# Fitting a minibinder to a GYD domain

The target is a GYD domain superfamily protein from the PVC group of bacteria. All structures and binding effects described here come from computer prediction, and none was measured in a lab.

Target sequence: METFFMFGKYSSDALKKISPERTRKVISTIQKLGGRVKSVYALLGNNDLVFIVSLPNAAQATIASIALTKMTGISFTTSPAIPVDQFDRLFNKYN

Starting design: DKKPYFVVYADENGEVHYADLSLKELASAYEAVRDTAEIVFIFDYETDDPAVMTMKEFKEFIEREKAQ

The 68-residue binder lays its beta sheet across the target's helices. At one side, the binder's F6, V8, V16 and Y18 cover target T62, I63, I66 and K70. In the middle, its F41 rests on target A67 and K70, while F43 and Y45 also meet that lysine, Y45 with a hydrogen bond. At the other side, the binder's P50 touches target M71, and its V52 lies against target K32 and L33.

Each candidate carries edits to the template, meaning the best design so far.

1. The first candidate combines F6D and Y9L, and it appears in the model to impair binding. F6 packs against target I66 and K70, whereas Y9 only grazes target I63. The candidate has no reliable pose. A short, charged aspartate is probably a poor cover for isoleucine, though Y9L may share the blame.

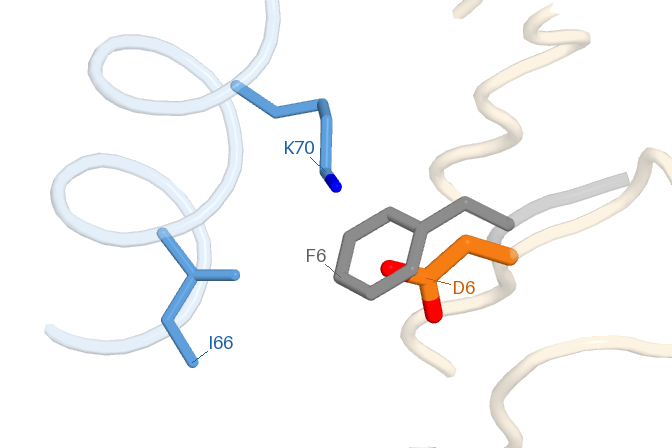
F6D laid onto the earlier design's pose near target I66 and K70, with the old side chain gray, the new one orange and target residues blue. Each close-up shows one of several predicted models, with close polar atoms joined by dashes; the text counts only contacts that most of the models share.

2. With P50G, predicted binding improves greatly. Proline packs on target M71, while glycine only brushes target M71 and K25. Elsewhere, the binder's F41 gains contact with target M71 and its E57 forms a salt bridge with target K32, although its Y18 leaves target I66. Removing the rigid ring plausibly lets the sheet settle into a better fit. This becomes the template.

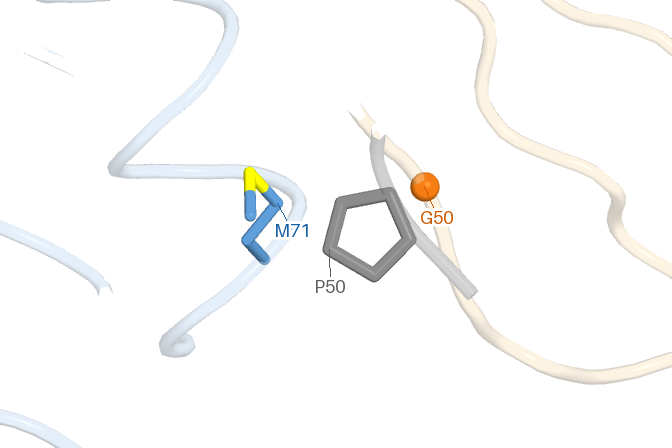
P50G beside target M71.

3. Under I39L and M53L, interaction with the target is predicted to be favored. I39 touches target L33 and I63, but leucine keeps only L33, and position 53 has no steady contact before or after. The contacts do not explain the gain, which cannot be assigned to either edit. Both carry forward.

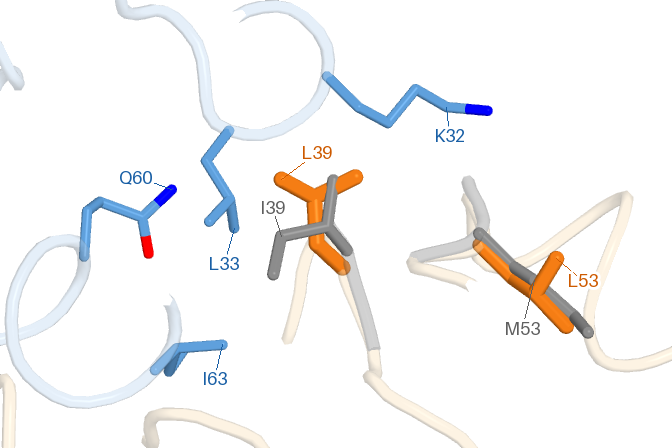
I39L and M53L with target K32, L33, Q60 and I63.

4. Built into the template, P4A and Y18T are expected to leave binding about the same. Position 4 makes no lasting target contact in either form. Y18 has none at this stage either, and threonine just reaches target I66. Little changes at the interface, and the template stays.

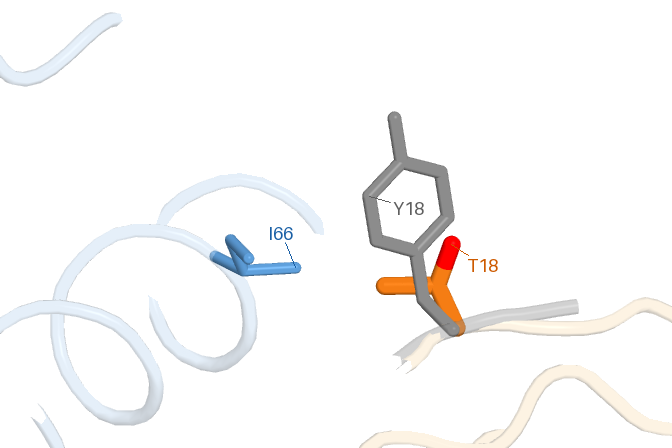
Y18T near target I66.

5. The prediction for F41E with Y45L falls far below the template. F41 lies across target A67, K70 and M71, and Y45 packs on and hydrogen-bonds to that lysine. No dependable pose remains. Glutamate would put a charge on a largely nonpolar patch, and leucine cannot make the hydrogen bond, so either could be costly.

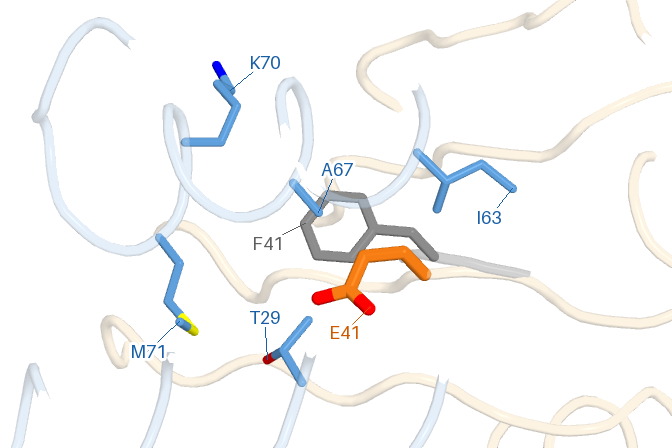
F41E with target T29, I63, A67, K70 and M71.

6. With L39A, D49Q and G50S, the binder likely ranks far below the template. In the template, L39 packs on target L33, D49 forms a salt bridge with target K25, and G50 skims target K25 and M71. The edits shrink a hydrophobic group, remove a charge and add a side chain where there was none. The model finds no convincing pose, and the three effects cannot be separated.

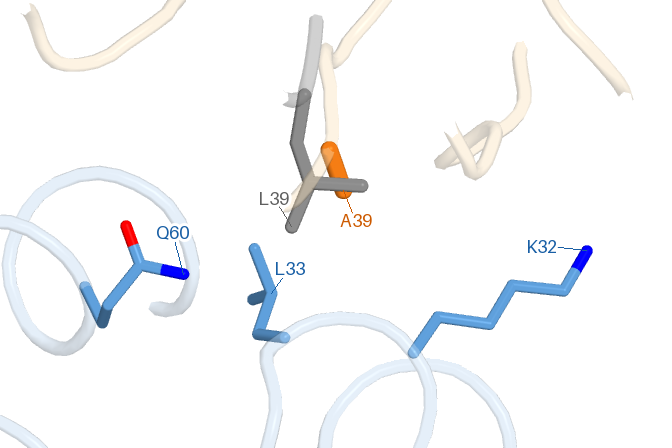
L39A with target K32, L33 and Q60.

7. Modeled together, A10G, F41I and E57T appear to weaken binding severely. A10 lightly touches target A59 and I63, F41 spans target A67, K70 and M71, and E57 pairs with target K32. The candidate's placement is uncertain. Isoleucine is hydrophobic but may lack the ring's reach; the missing charge, or a strand loosened by glycine, could also matter.

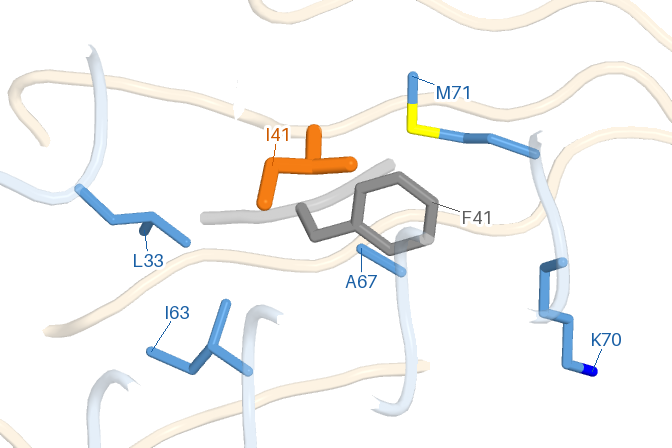
F41I with target L33, I63, A67, K70 and M71.

8. For F41S with F43N, predicted binding suffers badly. Both phenylalanines pack on target K70 and M71, and F41 also covers target A67. With small polar groups in their place, there is no trustworthy pose. Lysine's long carbon stem is a good packing surface for a ring, and these edits probably leave it bare.

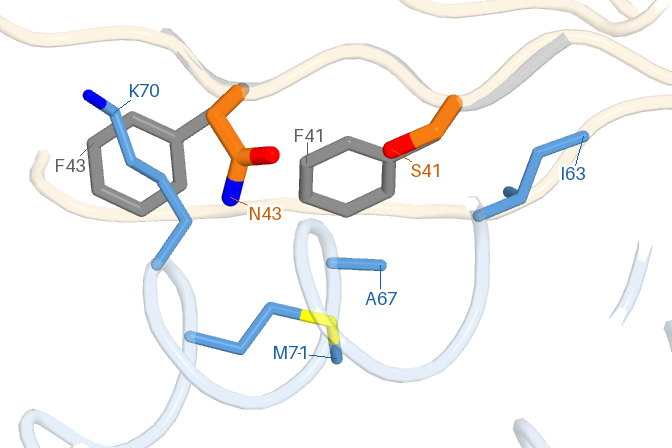
F41S and F43N laid onto the earlier design's pose near target I63, A67, K70 and M71.

9. Under F6Q and G50Y, the predicted interaction is strongly disfavored. F6 covers target I66 and K70, and G50 sits by target K25 and M71. The model cannot place this candidate with confidence. Glutamine may give up useful nonpolar packing, while tyrosine may crowd a spot where even proline fares worse than glycine.

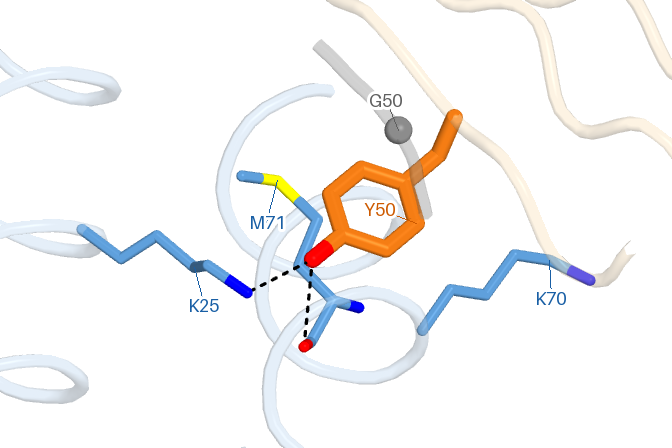
G50Y with target K25, K70 and M71.

10. Added to the template, P4A, V8A and Y18T tighten predicted binding. Position 4 stays off the target, and T18 grazes target I66. Alanine at 8 only brushes that isoleucine, where valine packs against it, and the binder's Y45 loses its packing on target K70. Since the other two edits make little difference in candidate 4, V8A is what tips the balance, at least in their company. Lost contacts do not explain a gain, but a smaller side chain may ease the fit. All three carry forward.

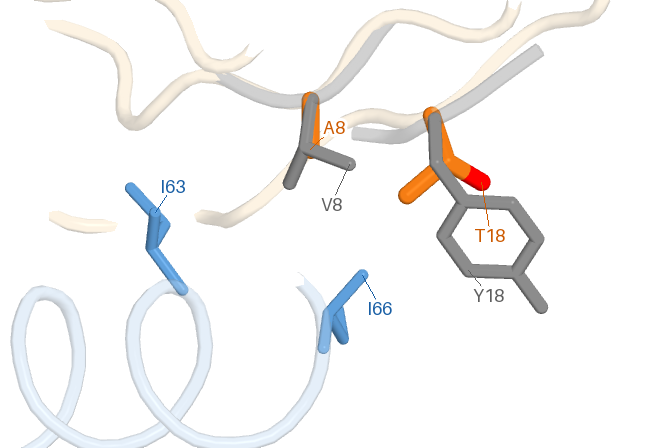
V8A and Y18T with target I63 and I66.

11. The model places F43Y with G50Q far below the template. F43 packs on target K70 and M71, and G50 lightly meets target K25 and M71. The edited binder has no credible pose. Glutamine may be too bulky for position 50, although tyrosine's added hydroxyl could also disturb the packing at 43.

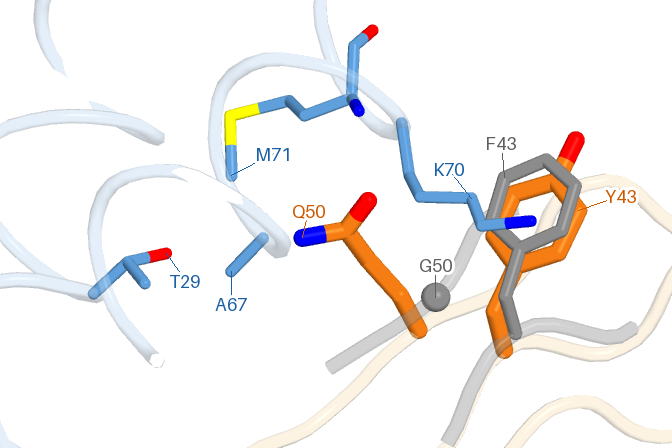
G50Q and F43Y with target T29, A67, K70 and M71.

12. With A10L and T18A, the binder likely ranks far beneath the template. Leucine turns light touches on target A59, Q60 and I63 into full packing, while alanine at 18 gives up a faint contact with target I66. More contact need not mean a better fit: the leucine may wedge the surfaces apart, though T18A is not ruled out.

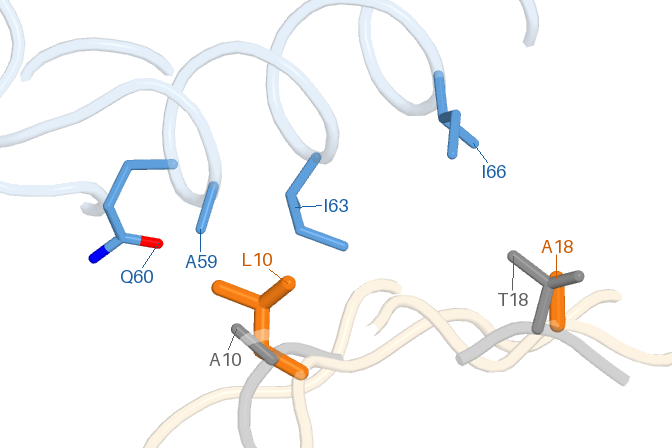
A10L and T18A with target A59, Q60, I63 and I66.

13. Modeling F6L with V52I leaves binding roughly unchanged. Leucine keeps target K70 but drops target I66, which the binder's F41 picks up. Isoleucine still packs on target K32 and L33 but lacks V52's backbone hydrogen bond to that lysine. The binder also loses Y45's hydrogen bond to target K70 and D48's salt bridge to target K17. Preserved hydrophobic cover may be why these losses are tolerated. The template stays.

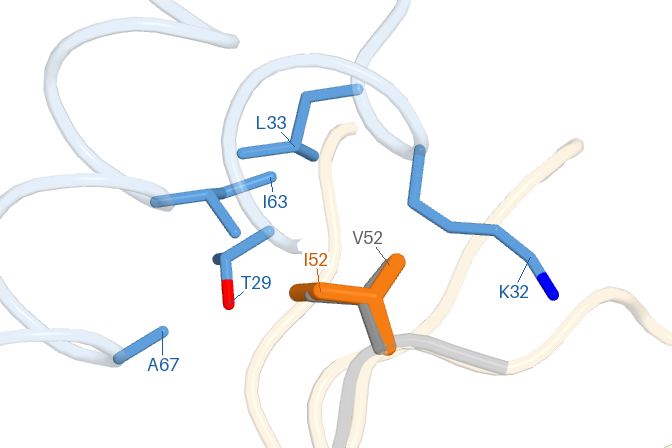
V52I with target T29, K32, L33, I63 and A67.

14. With A37V and I42V, predicted binding improves. Neither loop position 37 nor strand position 42 has steady target contact, before or after. The contacts offer no explanation, though a subtle change in the binder's own packing is possible. The pair joins the template.

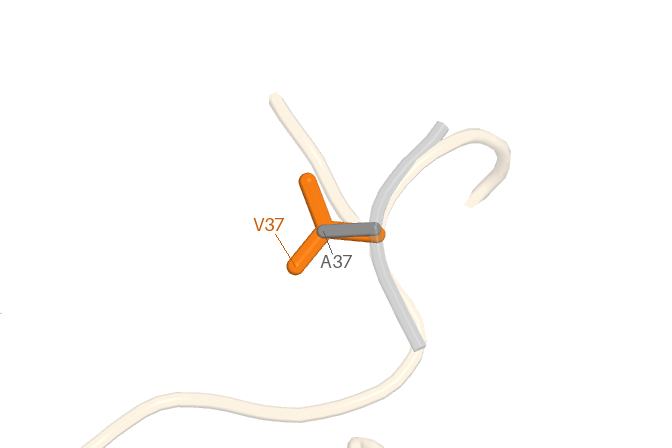
A37V, with no target residue close enough to be drawn.

15. Under F6W and L39F, the modeled interaction is heavily disfavored. Tryptophan keeps F6's contacts with target I66 and K70, but phenylalanine at 39 only skims target L33 and Q60, where leucine packs on L33. The binder's V16 also leaves target A59, and its Y45 loses the hydrogen bond to target K70. One or both larger rings may push the sheet out of position.

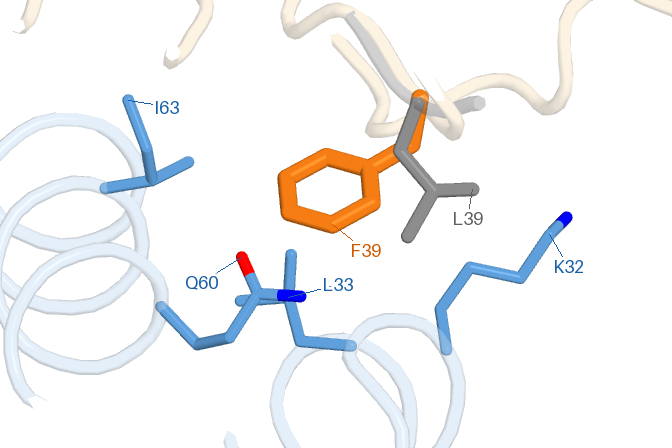
L39F with target K32, L33, Q60 and I63.

16. Introducing E15K and E38P is predicted to preserve binding at about the same level. Neither position holds a target contact in either form, which may be why a charge reversal and a loop proline are tolerated. The binder's V16 slips off target A59 at no clear cost. The template is kept.

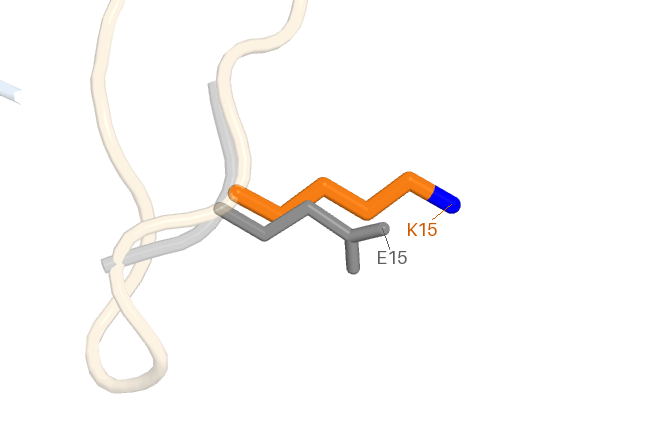
E15K, with no target residue near enough to be drawn.

17. The prediction for E15K, T54D and I62V is about level with the template. Binder positions 15 and 62 stay away from the target. Aspartate at 54 grazes target K32 just as threonine does, forming no salt bridge, and the binder's V52 loses its backbone hydrogen bond to that lysine. These edits are not kept.

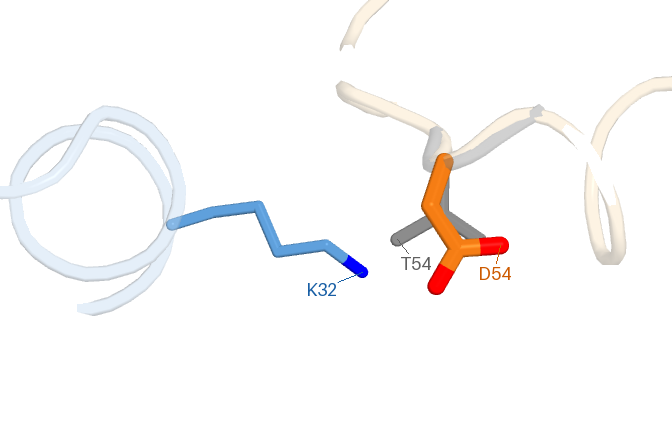
T54D beside target K32.

The best design overall is candidate 14, carrying P4A, V8A, Y18T, A37V, I39L, I42V, P50G and M53L. It is predicted to bind far better than the starting design, with a confidently modeled interface.

Final design: DKKAYFVAYADENGEVHTADLSLKELASAYEAVRDTVELVFVFDYETDDGAVLTMKEFKEFIEREKAQ

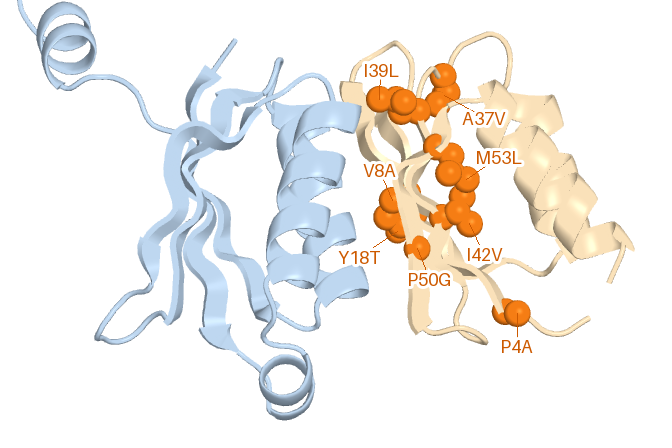
The final complex, with the target pale blue, the binder pale orange and side chains that differ from the start shown as orange spheres.

## What this target wants

The predictions favor a hydrophobic sheet face centered on the binder's F41, over target A67, K70 and M71, with F43 also against target K70. The binder's F6 covers target I66 and K70, and leucine is tolerated there alongside V52I. Medium-sized aliphatic side chains complete the face: V16 on target A59, T62 and I63, L39 on target L33, and V52 on target K32 and L33.

Around the rim, the favored design meets lysines with polar partners. The binder's D48, D49 and E57 form salt bridges with target K17, K25 and K32, respectively. Its Y45 hydrogen-bonds to target K70, and its V52 backbone to target K32. Some of these links can go with little predicted cost.

The predictions also favor leaving room, with glycine at binder position 50 and alanine at 8 and probably 10. They point away from polar replacements at binder positions 6, 41 and 43, isoleucine at 41, added bulk at 10 or 50, larger rings at 6 and 39, and alanine at 39. Those warnings come from combined edits, so each is less certain on its own.